# Side-chain swaps in a minibinder for a bacterial response regulator

The target was a response regulator transcription factor from Alteromonadales, or possibly one domain of it.

Target sequence: MESTKNINNSLSSREAEIISLLSKGLSNKEIAKTLYLSVHTVITHTRNIYKKLNVNSRAEAAYEHLTRQTK

Starting binder: SKEAKEKAKKAVEEFLNIPKGQYIQILAEGDDWIIRIVDEKTKKVLKEDIFSDDQLDYIFNNLEGKFTFEDKKDENGDPLILIKPNQ

Co-folded model of the target and the binder:
Amino acid sequence: MESTKNINNSLSSREAEIISLLSKGLSNKEIAKTLYLSVHTVITHTRNIYKKLNVNSRAEAAYEHLTRQTK
Amino acid sequence: SKEAKEKAKKAVEEFLNIPKGQYIQILAEGDDWIIRIVDEKTKKVLKEDIFSDDQLDYIFNNLEGKFTFEDKKDENGDPLILIKPNQ
């Protein structure tokens, strides 16, 4: 019923790991190394995170994630 | 920056139009990426440039679904990605 504009899906466990590392400033290569994923897989997850957070960039995603943690 | 975004947009336009028999090769270059257009038969590098991590995100997002991605490692264990047009 409600629009899909905002989060109608919560982040998966893997997506939560990726956004946490991304918010700390890790690059795609560093995230991939940390989580034992390919860089392409990290980028694919990041794209899905952007959709779920309704953002268009790494900086926006990091900002949105950090602001949601501050309660 | 506007210049960095325009460079990535131009790259996507070029990549979307590569002919069969050519592919895209992506290599780690410090914190950046070398992206090459390579002739499949001769292995000759036809063009290359350096892109940032953010530009890579943009490029992948615009090629996804239209190209096949092969995720490999080079001889040093660093990421090596091949991107080929779908059949």

Every structure and binding outcome here came from prediction, and none was measured.

1. The first design, L56->W/N61->Q, was computed to be strongly unfavorable. In the binder's second helix, L56 had rested against target I43 and N61 against target R47. With both enlarged, no reliable binding pose emerged. Tryptophan may have been too bulky, but the two swaps could not be judged separately.

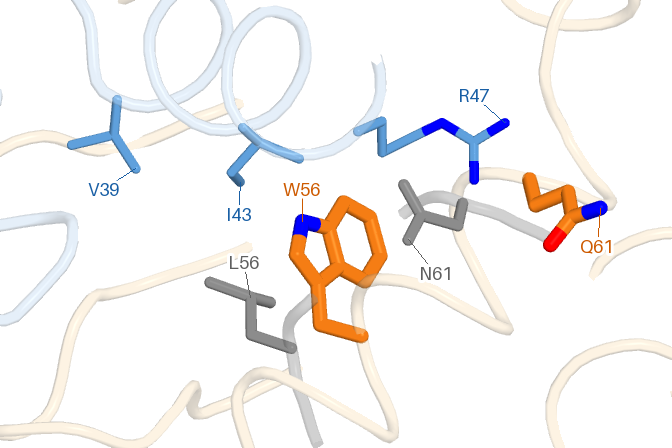
L56->W/N61->Q near target V39, I43 and R47, with old side chains in gray, new ones in orange and target residues in blue. These views use one predicted model apiece and draw its polar contacts as dashes; a bond that most other predictions lack is treated as absent in the text.

2. A28->Q, in the binder's first strand, was also computed to be very unfavorable. The alanine had only grazed target K29, yet glutamine left the complex without a dependable pose. A lightly touching residue can still sit in a tight space, and this one may have lacked room.

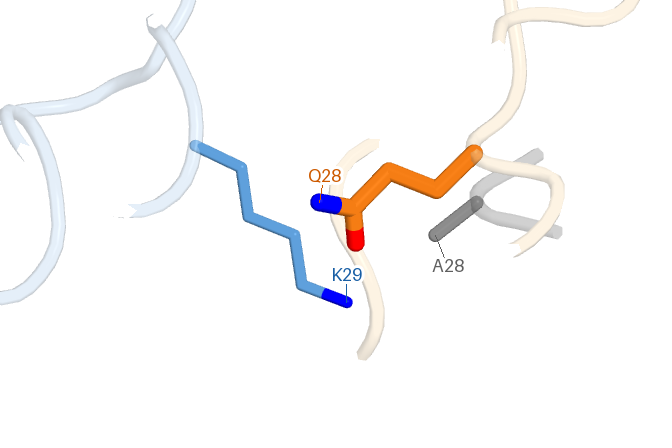
A28->Q beside target K29.

3. D57->Q/E64->D was computed to be favorable and became the working design. On the second helix, Q57 kept the aspartate's hydrogen bond to target N28, added one to the backbone of target I43, and packed against I43, T46 and Y50. In a binder loop, D64 traded a hydrogen bond to target H40 for a salt bridge with R47. Glutamine's reach and ability to donate hydrogen bonds plausibly helped, though the swaps arrived together.

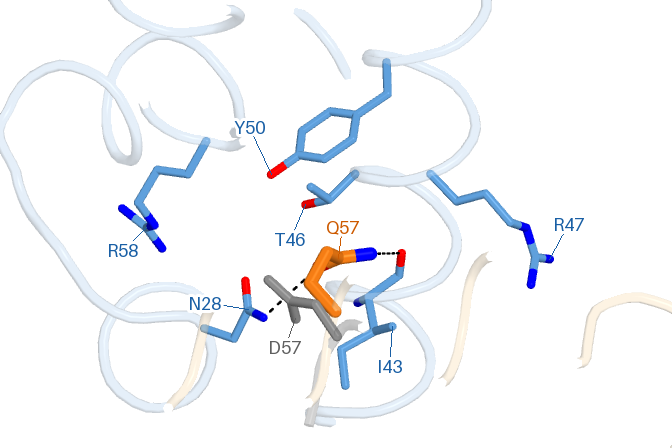
D57->Q with target N28, I43, T46, R47, Y50 and R58.

4. I26->V/N62->E earned a favorable prediction and was carried forward. Neither position, in the first strand and second helix respectively, held steady contact with the target. Elsewhere, binder D64 gained a hydrogen bond to target H40, while binder D54 lost a salt bridge to target R58, among other shifts. These mixed changes did not explain the gain.

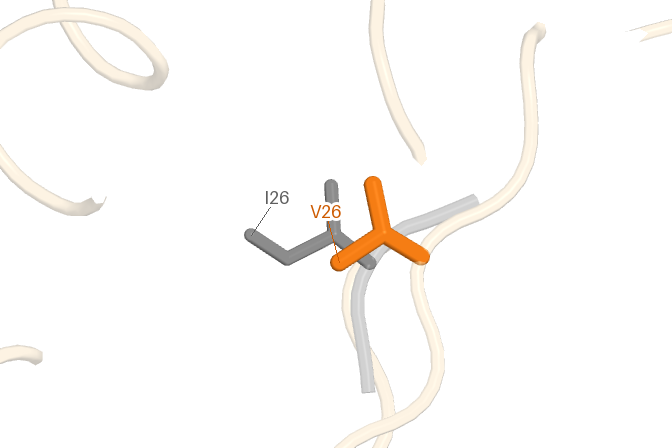
I26->V, with no target residue close enough to draw.

5. For L56->E/I81->F, the computed effect was strongly unfavorable, with no trustworthy pose. Binder L56 had covered target I43, and I81, in the fifth strand, had touched target V39. Either a charge against a hydrophobic patch or a large ring in a snug site could have been responsible.

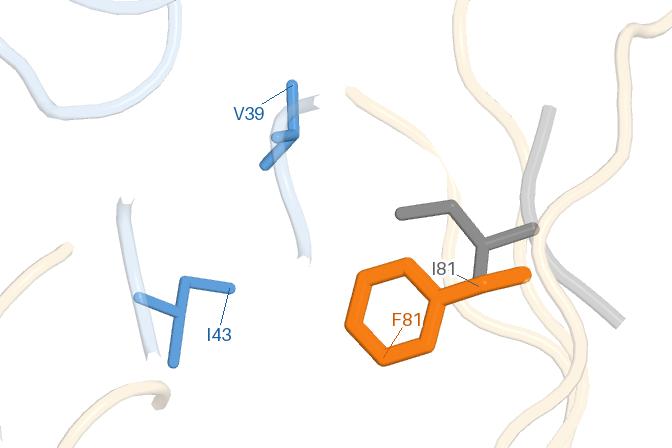
I81->F near target V39 and I43.

6. Reverting D64->E was computed to be neutral, so D64 stayed. The glutamate kept the hydrogen bond to target H40 but lost the packing against it and the salt bridge to target R47. That bridge therefore seemed dispensable, hinting that Q57 had supplied the benefit in design 3.

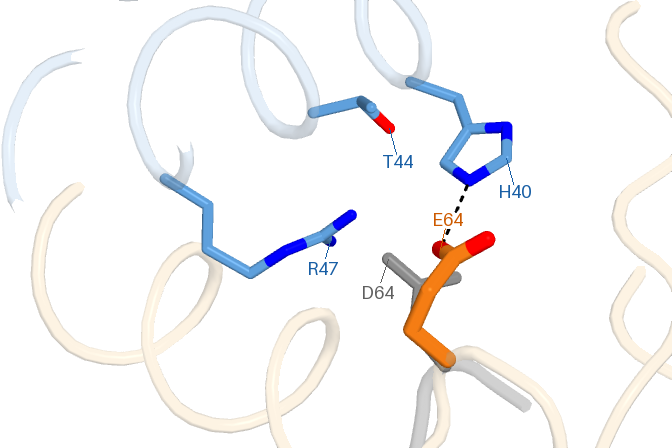
D64->E with target H40, T44 and R47.

7. F60->W/N61->Q came out as highly unfavorable in the prediction. On the second helix, F60 had lain against target H40 and I43, and N61 against target R47. The variant could not be placed with confidence. Tryptophan may have crowded the site, but Q61, shared with design 1, was also a suspect.

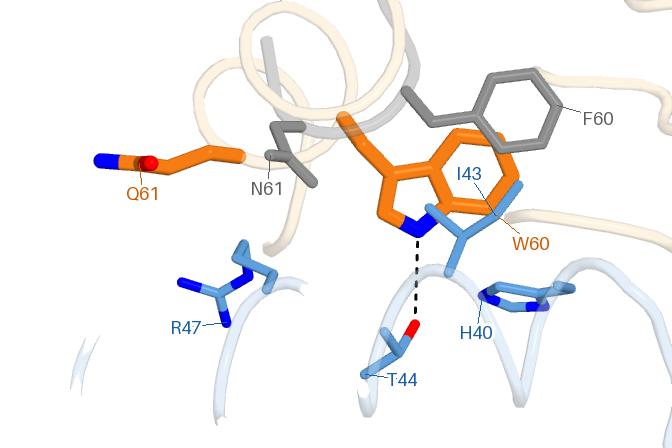
F60->W/N61->Q near target H40, I43, T44 and R47.

8. On its own, F60->L was computed to be unfavorable. Leucine still touched target I43 but no longer reached target H40, and binder I81 lost contact with target V39. The flat phenyl ring probably spanned histidine and isoleucine in a way that a smaller, branched side chain could not.

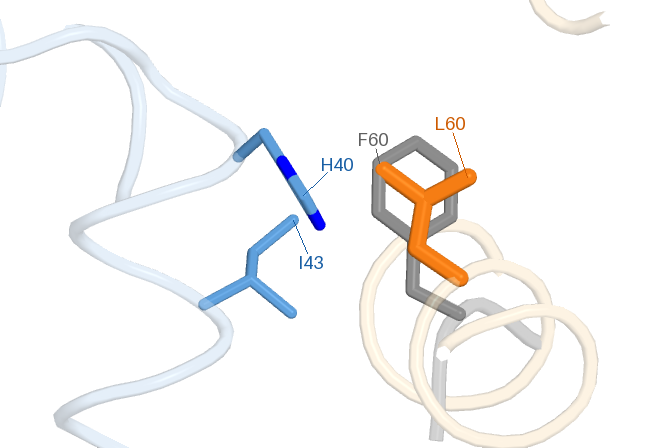
F60->L beside target H40 and I43.

9. E29->K, in the binder's first strand, was computed to be favorable and joined the working design. Neither side chain made steady contact with the target. Reversing the charge may have altered longer-range electrostatics or the binder's own stability, but the contacts offered no explanation.

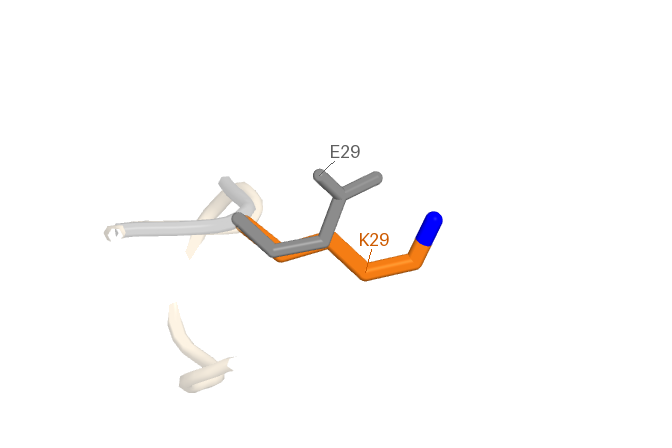
Binder swap E29->K, with no target residue near enough to show.

10. K5->L made essentially no computed difference and was not kept. This position in the binder's first helix had no lasting target contact before or after, so the new hydrophobic side chain apparently added nothing to the interface.

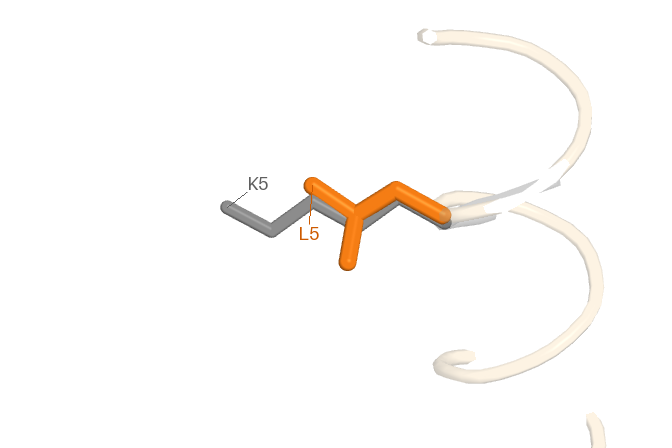
K5->L, with no target residue within drawing range.

11. The prediction for D53->I/Q57->D was strongly unfavorable, and no convincing pose remained. On the second helix, D53 had hydrogen-bonded to target N28, including its backbone, and formed a salt bridge with target R58. Q57 had bonded to the backbone of target I43. Isoleucine's side chain cannot form hydrogen bonds, and aspartate is shorter than glutamine and normally only accepts them, so either swap could have hurt.

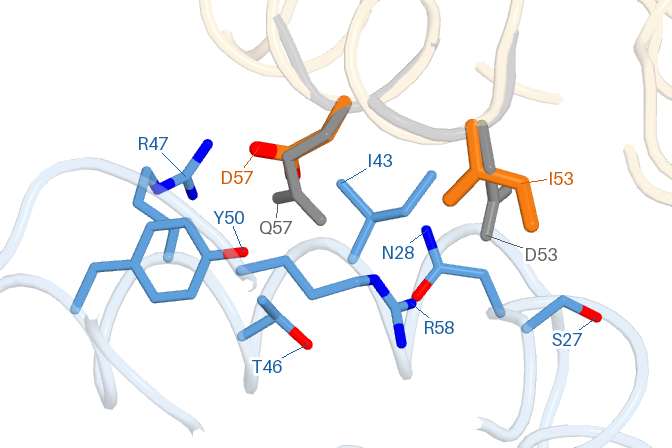
D53->I/Q57->D laid onto the earlier design's pose, with target residues including N28, I43, T46 and R58.

12. Together, K5->L/D64->E were computed to be neutral, as each had been alone, and the working design stood. Binder L5 stayed off the interface, while E64 again held the hydrogen bond to target H40 without the salt bridge to R47. Either acid appeared to serve at position 64.

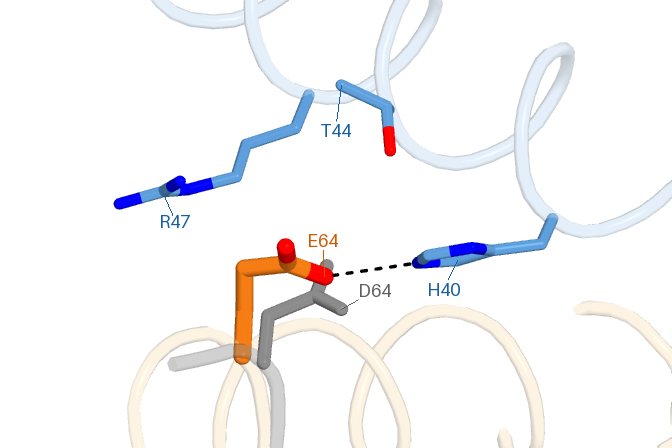
D64->E near target H40, T44 and R47.

13. Q57->M/F69->Y was computed to be very unfavorable. Methionine packed against target I43, T46 and Y50 but could not keep the hydrogen bond to the I43 backbone. In the fourth strand, Y69 touched target H40 as phenylalanine had, while binder D64 lost its hold on that histidine. Packing seemed a poor substitute for those polar contacts, though neither swap was isolated.

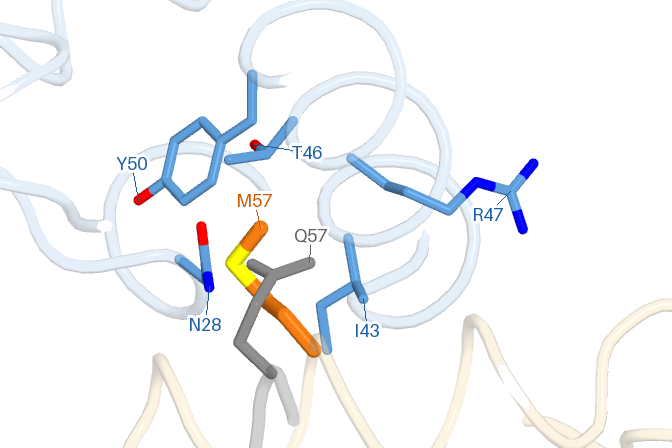
Q57->M with target N28, I43, T46, R47 and Y50.

14. W33->D/D71->S drew a strongly unfavorable prediction and yielded no reliable pose. W33, in the second strand, had covered target K29 and V39, and D71, in the fourth, had touched target S38. Aspartate might in principle pair with the lysine, but could hardly replace tryptophan's broad nonpolar surface. The serine may also have contributed.

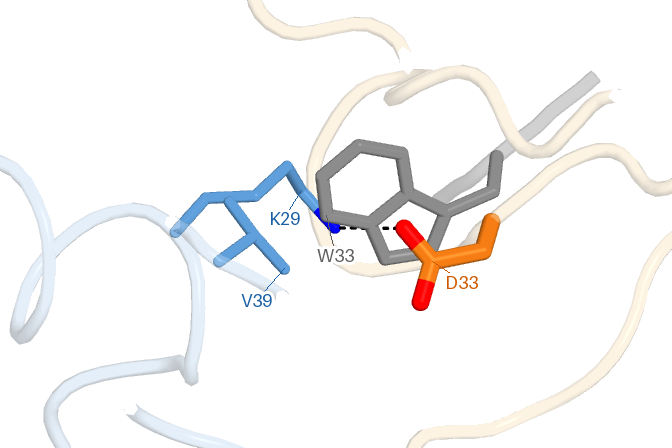
W33->D beside target K29 and V39.

15. Lengthening one acid, D53->E, was computed to be favorable, and the swap was kept. Glutamate preserved the hydrogen bonds to target N28 and packed against target R58 instead of forming a salt bridge. Its neighbor, binder D54, gained contact with target S57 and a hydrogen bond to the R58 backbone, while binder Q57 lost its packing on target I43. The extra carbon may have let this part of the helix settle more comfortably.

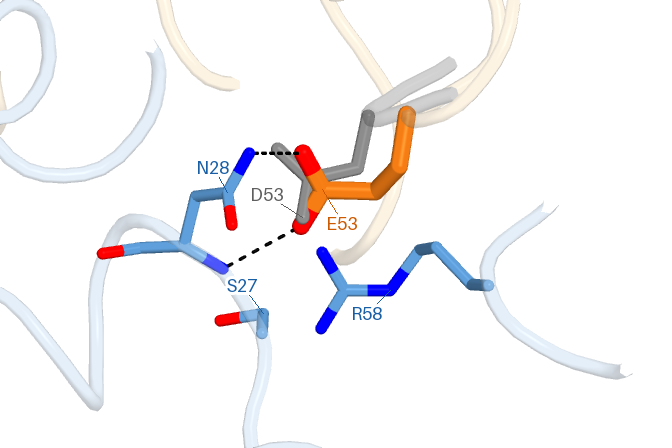
D53->E with target S27, N28 and R58.

16. F60->Y/D64->N was unfavorable by computation. Tyrosine kept the packing on target H40 and I43 and added a hydrogen bond to H40. Asparagine, however, lost the aspartate's contacts with H40 and only brushed target R47. Binder D78 also lost its salt bridge to target K29. Removing the acid at 64 may have mattered, but the tyrosine could not be cleared.

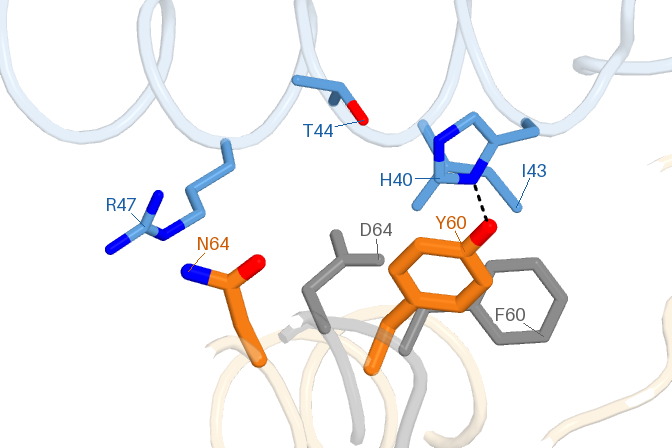
F60->Y/D64->N near target H40, I43, T44 and R47.

17. Two fourth-strand swaps, F69->R/D71->S, were computed to be strongly unfavorable. F69 had leaned on target H40 and D71 on target S38, and the variant had no credible pose. A flexible, charged arginine was probably a poor stand-in for the ring, although S71, shared with design 14, could also have been at fault.

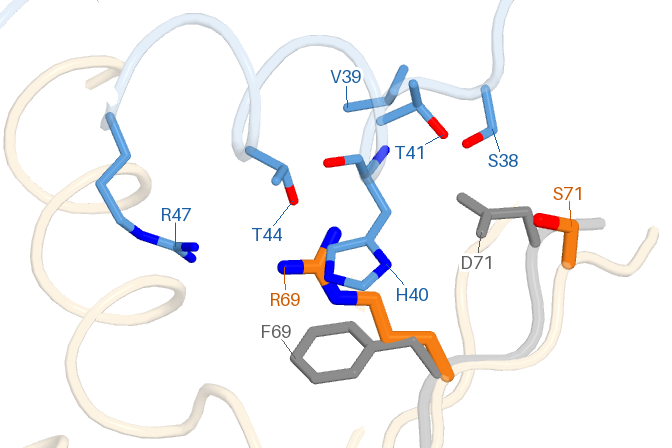
F69->R/D71->S laid onto the earlier design's pose, with target residues including S38, V39, H40 and R47.

18. The single swap D54->V had a large, unfavorable computed effect. Aspartate had touched target S57 and R58 and hydrogen-bonded to the R58 backbone, whereas valine lay against target Y50 and N56. Binder E53 also moved toward Y50, losing its bond to the backbone of target N28. The shift suggested that D54's polar contact had helped hold the helix in position.

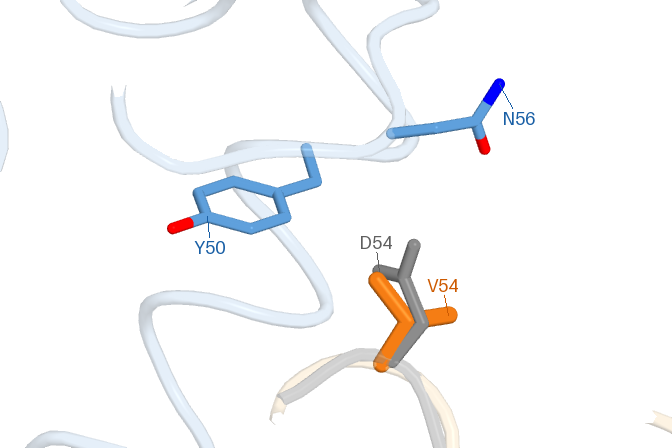
D54->V near target Y50 and N56, with the old binder laid onto the new pose.

19. Q57->E was computed to be strongly unfavorable. Glutamate gained hydrogen bonds to target N28 and Y50 and a salt bridge to R58, but lost the bond to the I43 backbone. Binder D54 also let go of target S57 and R58. Glutamine can donate a hydrogen bond to a backbone carbonyl and a charged glutamate cannot, which may have outweighed the new contacts.

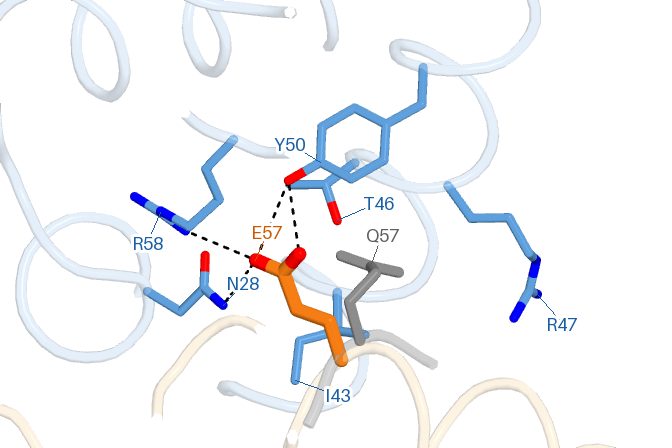
Q57->E with target N28, I43, T46, R47, Y50 and R58.

The best design overall was design 15, carrying I26->V/E29->K/D53->E/D57->Q/N62->E/E64->D. It was computed to be far more favorable than the starting binder, with a confidently predicted interface.

Final binder: SKEAKEKAKKAVEEFLNIPKGQYIQVLAKGDDWIIRIVDEKTKKVLKEDIFSEDQLQYIFNELDGKFTFEDKKDENGDPLILIKPNQ

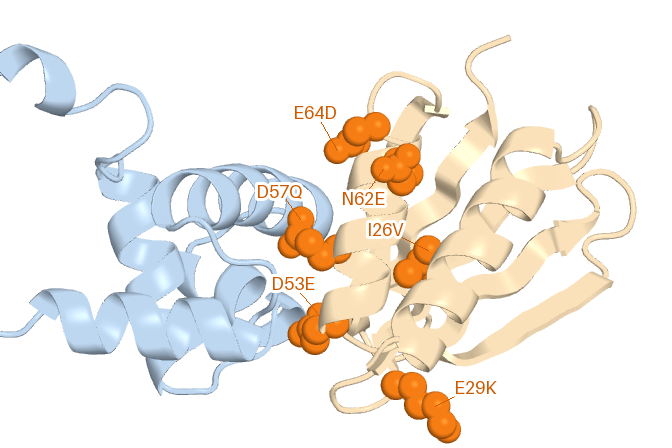
The final complex, with the target in pale blue, the binder in pale orange and side chains that differ from the start as orange spheres.

The predictions favored a binder whose second helix made precise polar contacts: glutamate at 53 for target N28, aspartate at 54 for the backbone of target R58, and glutamine at 57 for the backbone of target I43. Binder N61 and an acid at 64 met target R47 and H40, while D71 touched target S38 and D78 paired with target K29.

They also favored nonpolar cover for target V39, H40 and I43, supplied by binder W33, L56, F60, F69, P79 and I81. Of these, only F60 was tested alone, and its ring outperformed leucine.

The clearest swaps to avoid were glutamine at binder position 28, valine at 54, glutamate at 57 and leucine at 60. Paired swaps also cautioned against adding bulk or charge at the nonpolar positions. Across these predictions, a new salt bridge or extra packing seemed to count for less than keeping hydrogen bonds to the target's backbone.